Reshaping a minibinder against the methyltransferase RsmD

The binder covered a patch of helices and loops on RsmD, a 16S rRNA (guanine(966)-N(2))-methyltransferase from Eubacteriales. A proline, a tyrosine and a run of small residues lay within this patch, with acidic and basic side chains around them. All structures and binding outcomes described here were computed, not measured.

The target sequence was: MAILRVISGSARGHKLKTPEGDSTRPTSDRVKESLFNILTPYIAGAHVLDLFAGTGNLGIEALSRGAEHVVFVDRSHVCFRIINENLEHTKLKDKATVIAGDVAGSIKKLHDQSKKFDIIFMDPPYNKNLVDDTINILTKNDIMKADGIIVAEMDIDDKVSERYGPFKLTRSRKYGDTVLAFYVKTDDI

The starting binder, 90 residues long, was: EKWKYLVVAFNDNGKVSSATGSMEGDVATIKLDGKDFELKQDPKVKNVFSAEADGKPVRASIVKESEDVLTVYFRFKGKVYKIVLKKVKQ

Here is the predicted structure of the unmutated complex.
């Protein structure tokens, strides 16, 4: 059984609370370590959006590694409580905003507030086309900085496009049945 | 031990006319297009260095590539610059 913990940074080694029934997340320490190695150029001072945040695993790791601020979004009140508990435990709450709300509505509100992010995580439930749906919402409600990056975790059987408006797939990494897909904004409008 | 540059390599943001850097102890010094930045090591996140410019934080992260090479990822004005430092023993 894998223990969910912060791998590196100011909160390194802290265990993260998960809902009853434990973390069934495929984001093993190996996958998370590989992801944040890829994100090294983006992390320090970054403004991060963690969509479908769950326990806050990815957003909290980003904060521990020097992100400036993370907005966590999850519609589950259980996840909202757990994210806040994990932020308190890791002493990272001062750099976080936690939203209990649906992802689509939250993106629209952030867009209306003129918020822009350097890193956008999305790790939705598999096999429900939510990656495709969410990136399409981002094309219509652009909250990504010009040099930002979208990181989508999905099942190998989930389908996504190589391009969504200004967002282009630049890297895909496979870990068993899990795929990490990376999108950046192109100069092509 | 003293770290002085310098090969400037840019991560697709290679429109920068010039960038140099050095590092000594807990201080990294970056010159970017004629502007000087003195960044102090974060007390909690050892690979992160920061300063303040125009009332806003400026941050860099540093990766040790080898015994003699550091890579600095410097975030300034919404762009990330890659600066490679080589150890100088003098």
């Amino acid at each position: 059984m894998a223990i969910l913990r912060v791998i590196s940074g100011s909160a390194r080694g802290h265990k993260l609370k998960t809902p009853e029934g434990d973390s069934t997340r495929p984001t093993s320490d190996r996958v998370k370590e590989s992801l944040f190695n890829i994100l090294t150029p983006y992390i320090a001072g970054a403004h991060v959006l963690d969509l479908f945040a769950g326990t806050g695993n990815l957003g909290i790791e980003a904060l521990s590694r020097g992100a400036e601020h993370v907005v966590f979004v999850d519609r589950s009140h259980v996840c909202f409580r757990i994210i806040n508990e994990n932020l308190e435990h890791t002493k990272l709450k001062d750099k976080a905003t936690v939203i209990a709300g649906d992802v689509a509505g939250s993106i629209k509100k952030l867009h209306d507030q003129s918020k822009k992010f350097d890193i956008i995580f999305m790790d939705p439930p598999y096999n429900k086309n939510l990656v495709d749906d969410t990136i399409n919402i981002l094309t219509k409600n652009d909250i990504m900085k010009a040099d930002g990056i979208i990181v989508a975790e999905m099942d190998i059987d989930d389908k996504v496009s190589e391009r969504y408006g200004p967002f282009k797939l630049t890297r895909s990494r496979k870990y068993g049945d899990t795929v990490l897909a990376f999108y950046v904004k192109t100069d092509d409008i | 031990e003293k770290w002085k540059y310098l090969v400037v390599a840019f991560n697709d943001n290679g429109k920068v006319s010039s960038a140099t850097g050095s590092m000594e102890g807990d201080v990294a010094t970056i010159k970017l297009d004629g502007k000087d930045f003195e960044l102090k090591q974060d007390p909690k996140v050892k690979n992160v260095f920061s300063a303040e410019a125009d009332g806003k934080p400026v941050r860099a992260s540093i990766v040790k590539e080898s015994e003699d090479v550091l890579t600095v990822y410097f975030r300034f004005k919404g762009k990330v610059y890659k600066i490679v430092l080589k150890k100088v023993k003098q």

The binder met the target through several strands and a loop. Its Y73 and V80 rested on target P41, R59 and R75 reached across the target's A44 loop, and K44 and V45 lay against target S10. Each step modified the current lead, the best design up to that point, and was compared with it. All substitutions refer to the binder.

Step 1. The first substitutions were V48→I/R59→D, in neighboring strands. V48 had grazed target A44, R65 and G66. R59 had packed on target A44 and G45 and formed a salt bridge with E68, while lying near the like-charged K95. Predicted affinity after the change stood below that of the starting design. No reliable pose emerged. An aspartate facing target E68 could have replaced attraction with repulsion, although the isoleucine may also have contributed.

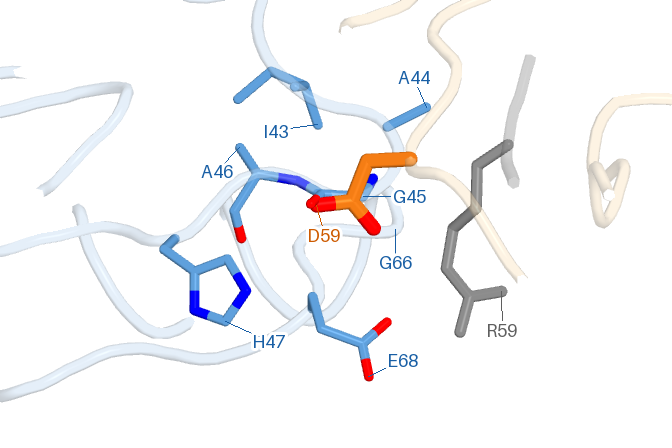
R59→D superposed on the earlier pose near target A44, G45 and E68, with the old side chain gray, the new one orange and target residues blue. These views use one predicted model apiece and draw its polar contacts as dashes; the text counts only contacts that most of the models share.

Step 2. R59→G/V63→R changed the same arginine and, farther along its strand, a valine that lightly touched target T40. The predicted result was a decline from the current lead, and the binder could not be placed with confidence. Glycine tends to destabilize strands, and arginine is much bulkier than valine, so either could have been responsible.

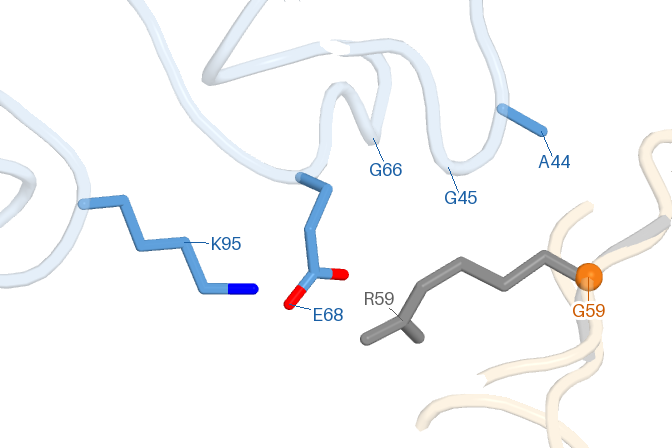
R59→G superposed on the earlier pose near target A44, G45, E68 and K95.

Step 3. R59→M/K79→D put an uncharged chain in place of the arginine beside target E68 and reversed the charge of a lysine that brushed target D147. With this pair, the modelled affinity fell, and the pose was uncertain. Repulsion between the new aspartate and target D147 was plausible, but could not be separated from the effect of the methionine.

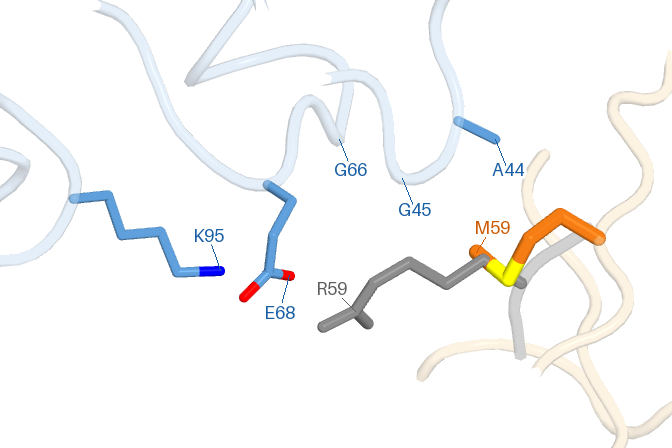
R59→M beside target A44, G45, E68 and K95.

Step 4. P57→M/R59→E/V63→A altered three residues of one strand. P57 had skimmed target E68, R59 had paired with it, and V63 had skimmed target T40. Expected affinity stood below that of the current lead, again without a dependable pose. An acid near target E68 was one possible cause among the three changes.

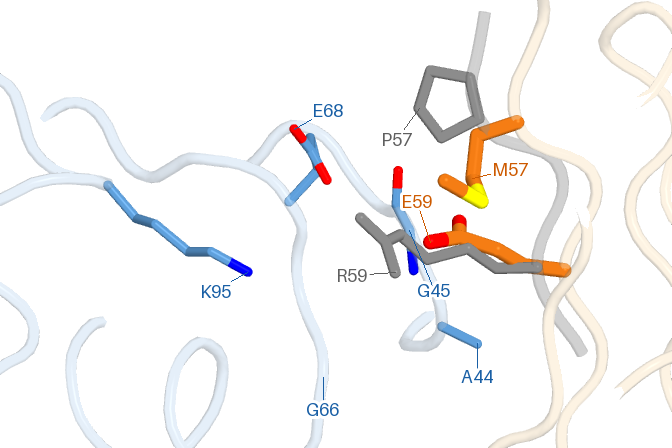
P57→M/R59→E beside target A44, G45, E68 and K95.

Step 5. N13→K/V80→L replaced a loop asparagine at the fringe of target D147 and the strand valine resting on target P41. The prediction was an improvement, and this variant became the current lead. L80 packed against target D147 and made a backbone hydrogen bond to it, while K13 lightly touched target A146 and D187. Packing on target T40 passed from binder Y73 to V63. The longer leucine may have helped seat its strand against the D147 loop, but neither substitution was tested alone.

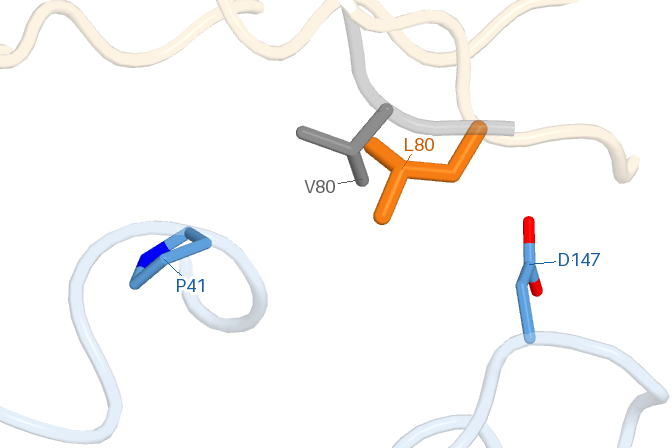
V80→L with target P41 and D147.

Step 6. G78→E/K79→L changed a loop glycine with no lasting target contact and the adjacent lysine at the edge of target D147. With these substitutions, predicted affinity fell. Both new residues only brushed D147, and binder V45 lost its packing on target G9. Adding a negative charge and removing a positive one beside an aspartate was probably unfavorable, and the loop may also have needed the flexibility of glycine.

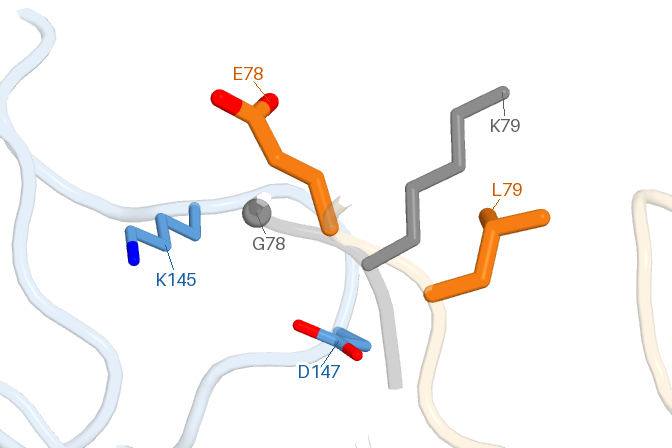
G78→E/K79→L near target K145 and D147.

Step 7. K79→R kept the charge of the lysine bordering target D147 but gave it a broader, flat head group. Computed affinity stood above that of the current lead, and the substitution was carried forward. R79 itself still made only slight contact with D147. Elsewhere, binder K13 gained a hydrogen bond to the backbone of target K185, Y73 took back target T40 from V63, and R75 stopped packing on target G45. The gain belonged to this single substitution, but its local contacts did not explain it; a small shift of the whole interface may have been involved.

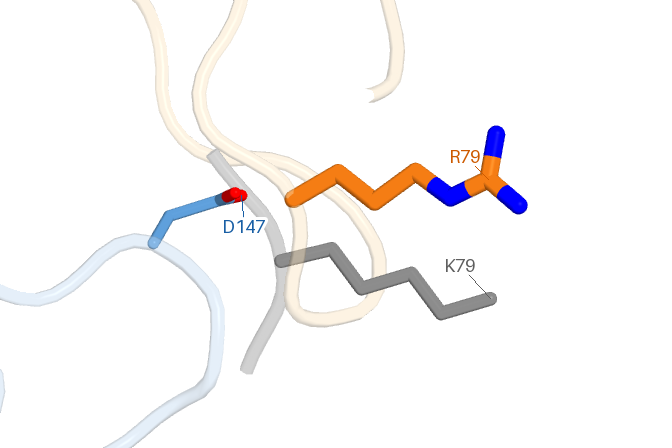
K79→R beside target D147.

Step 8. Y73→E/R75→L replaced two residues of the same strand. Y73 had packed on target T40 and P41. R75 had hydrogen bonded to the backbone of target Y42 and A44, packed on A46 and D118, and formed a salt bridge with D118. The prediction was a steep decline from the current lead, with no credible pose. Leucine could supply none of the arginine's polar bonds, and glutamate was a poor substitute for a ring lying on proline, so both losses may have counted.

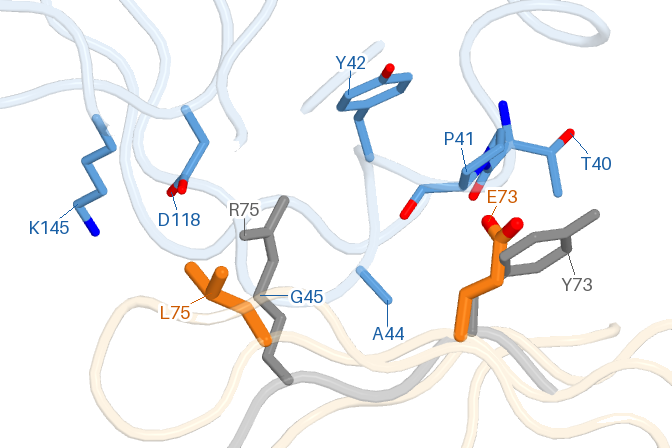
Y73→E/R75→L superposed on the earlier pose near target T40, P41, Y42, A44 and D118.

Step 9. S50→R lengthened a strand residue that had no persistent contact with the target. The modelled affinity stayed about where it was, and the lead was unchanged. R50 approached the like-charged target K95, while binder R59 was no longer close to it, and binder K13 lost its hydrogen bond to target K185. The new arginine formed no salt bridge, perhaps because R59 already engaged target E68.

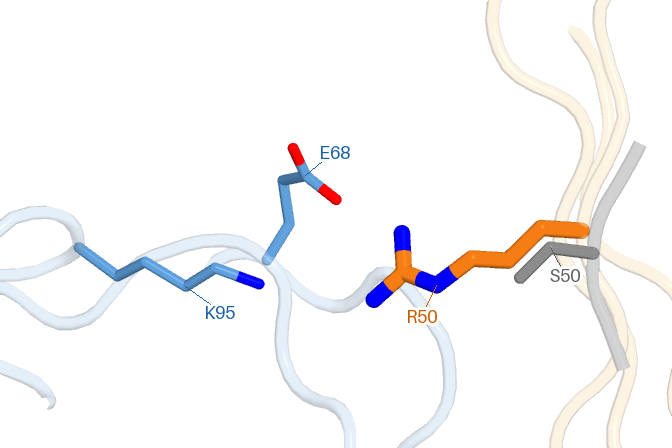
S50→R near target E68 and K95.

Step 10. R75→K/L80→Q exchanged the arginine bound to target Y42, A44 and D118 for another base. It also made polar the leucine that by now packed on target P41, Y42 and D147. Predicted affinity stood far below that of the current lead, and no pose could be trusted. Lysine keeps the charge but lacks the spread of hydrogen bond donors with which arginine holds several partners at once. Charge alone may therefore have been insufficient, although glutamine could also have weakened the nonpolar packing.

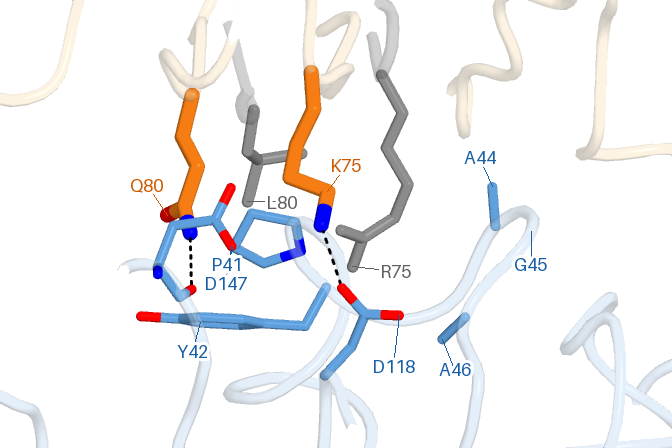
R75→K/L80→Q near target P41, Y42, A44, D118 and D147.

Step 11. K44→L/R75→I put hydrophobic residues in place of the loop lysine lying on target S10 and the arginine linking the target backbone to D118. The computed outcome was a large decline, with the binder's position unresolved. Isoleucine would have left the target's backbone carbonyls and aspartate without their partner, a likely cost whatever the leucine did.

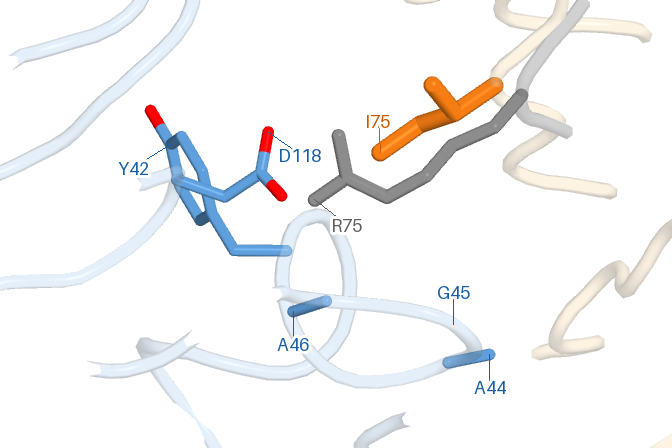
R75→I superposed on the earlier pose near target Y42, A44, A46 and D118.

Step 12. K13→F/A60→S replaced the lysine hydrogen bonded to the backbone of target K185 and a strand alanine just touching target A44. Expected affinity remained about the same, so the current lead was kept. F13 packed on target P41 and Y42, and S60 touched A44 as lightly as before. The new aromatic packing may have roughly repaid the lost hydrogen bond.

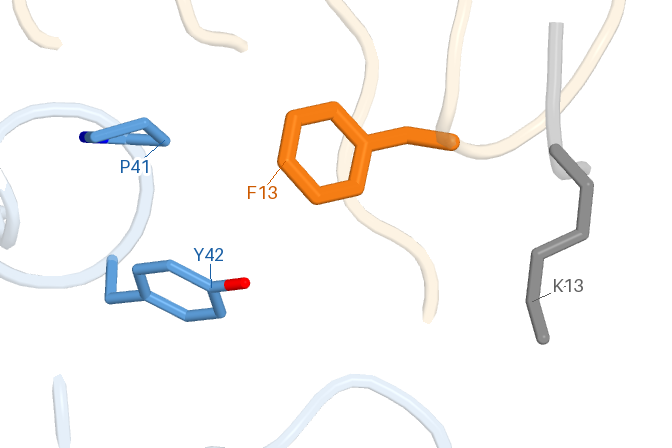
K13→F with target P41 and Y42, the old binder superposed on the new pose.

Step 13. K44→N/R59→E shortened the residue lying on target S10 and reversed the charge of the one paired with target E68. Predicted affinity stood far below that of the current lead, and no convincing pose was found. As in steps 1 and 4, an acid at position 59 may have been repelled by E68, though here too it had company.

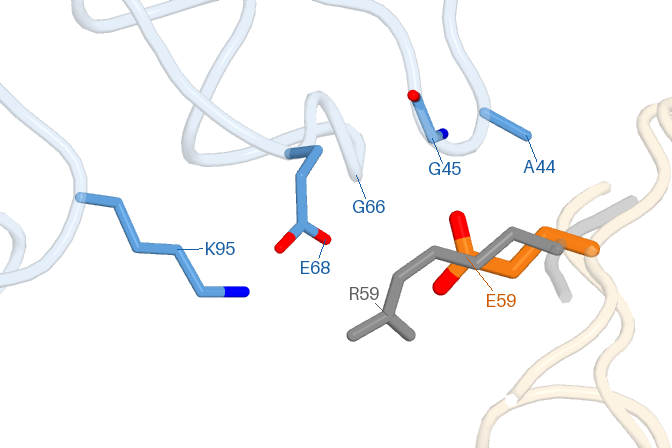
R59→E beside target A44, G45, E68 and K95.

Step 14. V45→Q/R75→W/L80→W changed three contact sites. V45 had packed on target G9, S10 and R65, R75 had held the target backbone and D118, and L80 had covered target P41, Y42 and D147. The prediction was a sharp drop from the current lead, without a settled pose. The tryptophans may have crowded the interface while removing the arginine's bonds, and the glutamine's share was unknown.

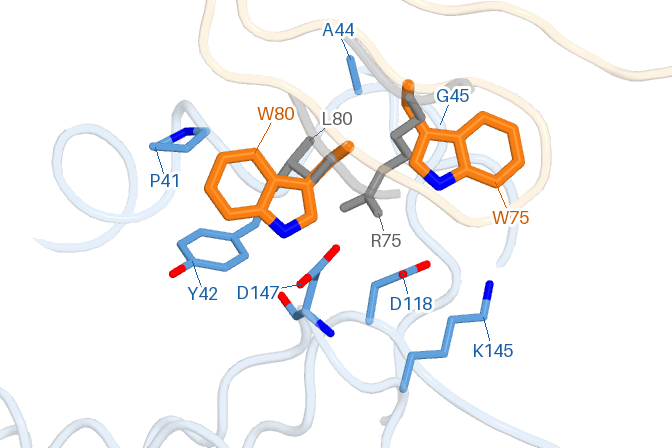
R75→W/L80→W superposed on the earlier pose near target P41, Y42, A44, D118 and D147.

Step 15. R75→I/L80→F replaced the arginine paired with target D118 and enlarged the leucine on target P41, Y42 and D147. The modelled affinity fell steeply, and the binder again had no reliable placement. Position 80 remained hydrophobic, so the missing arginine, common to steps 8, 10, 11 and 14, was the simplest explanation.

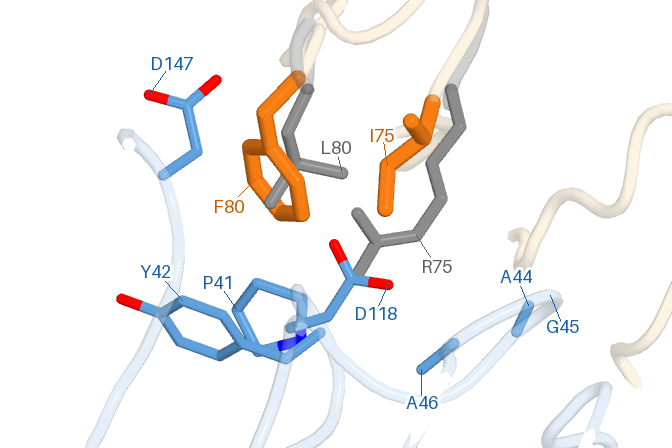
R75→I/L80→F superposed on the earlier pose near target P41, Y42, A44, D118 and D147.

Step 16. D12→A/R59→A/S61→T changed a loop aspartate with no stable target contact, the arginine spanning target A44, G45 and E68, and a strand serine grazing target T40 and A44. Predicted affinity stood above that of the current lead, and all three substitutions were carried forward. A59 still packed on target A44, A12 brushed target D147, and T61 kept the serine's light contacts. Binder Y73 lost its packing on target T40. The salt bridge from position 59 was evidently dispensable here. Alanine may have preserved packing on A44 without placing a positive charge near target K95, and removing D12 may have eased repulsion from target D147. The credit could not be divided.

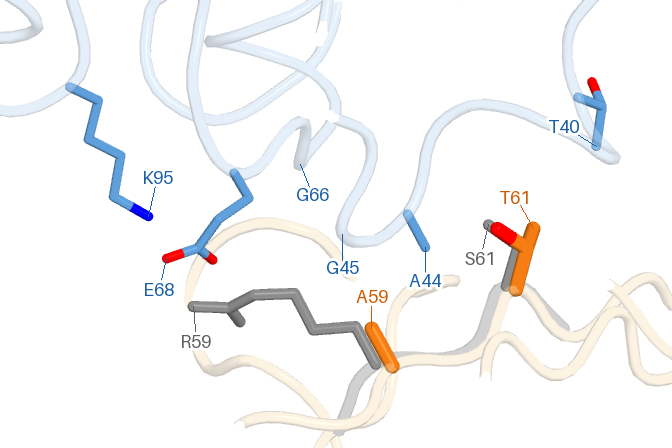
R59→A/S61→T near target T40, A44, G45, E68 and K95.

Step 17. S50→R/T61→A revisited the serine that lacked a steady contact and trimmed the threonine bordering target T40 and A44. The computed result was an improvement, and this variant became the current lead. R50 formed a salt bridge with target E68, though it lay near K95. A61 kept the slight contacts of the threonine, and binder L80 recovered packing on target P41. Unlike in step 9, R59 was absent, which may have freed E68 for the new arginine. T61→A could also have contributed.

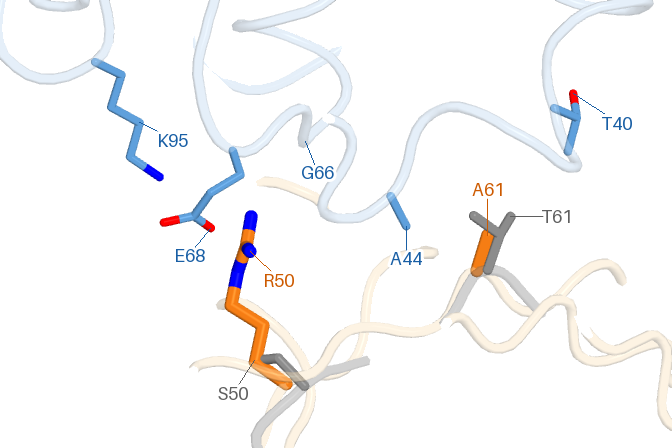
S50→R/T61→A near target T40, A44, E68 and K95.

The design from step 17 was the best overall, carrying D12→A/N13→K/S50→R/R59→A/S61→A/K79→R/V80→L. Its predicted binding was far better than that of the starting design, and its interface was modelled with confidence.

The final sequence was: EKWKYLVVAFNAKGKVSSATGSMEGDVATIKLDGKDFELKQDPKVKNVFRAEADGKPVAAAIVKESEDVLTVYFRFKGRLYKIVLKKVKQ

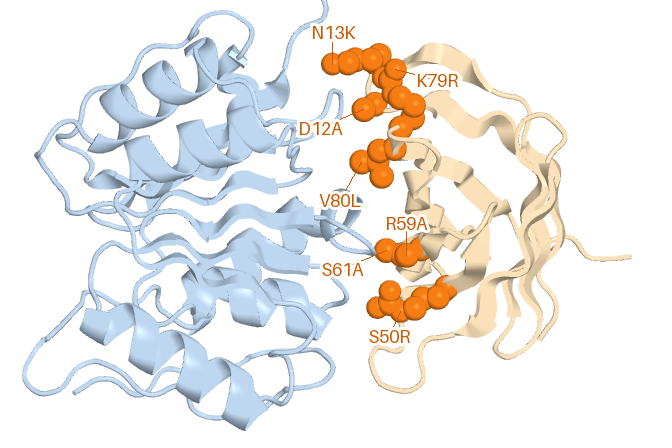
The final complex, with the target pale blue, the binder pale orange and the side chains that differ from the start shown as orange spheres.

Against this target, the predictions favored above all an arginine at binder position 75, bonding to the backbone of target Y42 and A44 and pairing with D118. Every variant lacking it fared far worse, even with lysine, although each carried other substitutions. Nonpolar packing accompanied this anchor: binder Y73 on target P41, L80 on P41, Y42 and D147, and V48 and a small A59 on A44. Binder K44 and V45 kept their original places against target S10.

Around these contacts, the predictions favored basic side chains facing the target's acids. In the final model, binder R79 formed a salt bridge with target D147, R50 with E68, and K13 with D187, while K13 also bonded to the backbone of K185. Phenylalanine appeared tolerable at position 13, and the arginine at position 50 accompanied a gain only once position 59 was small. The predictions argued against replacing R75, against acids at binder positions 59, 78 and 79, which lay near target E68 or D147, and, less certainly, against polar or aromatic replacements for L80.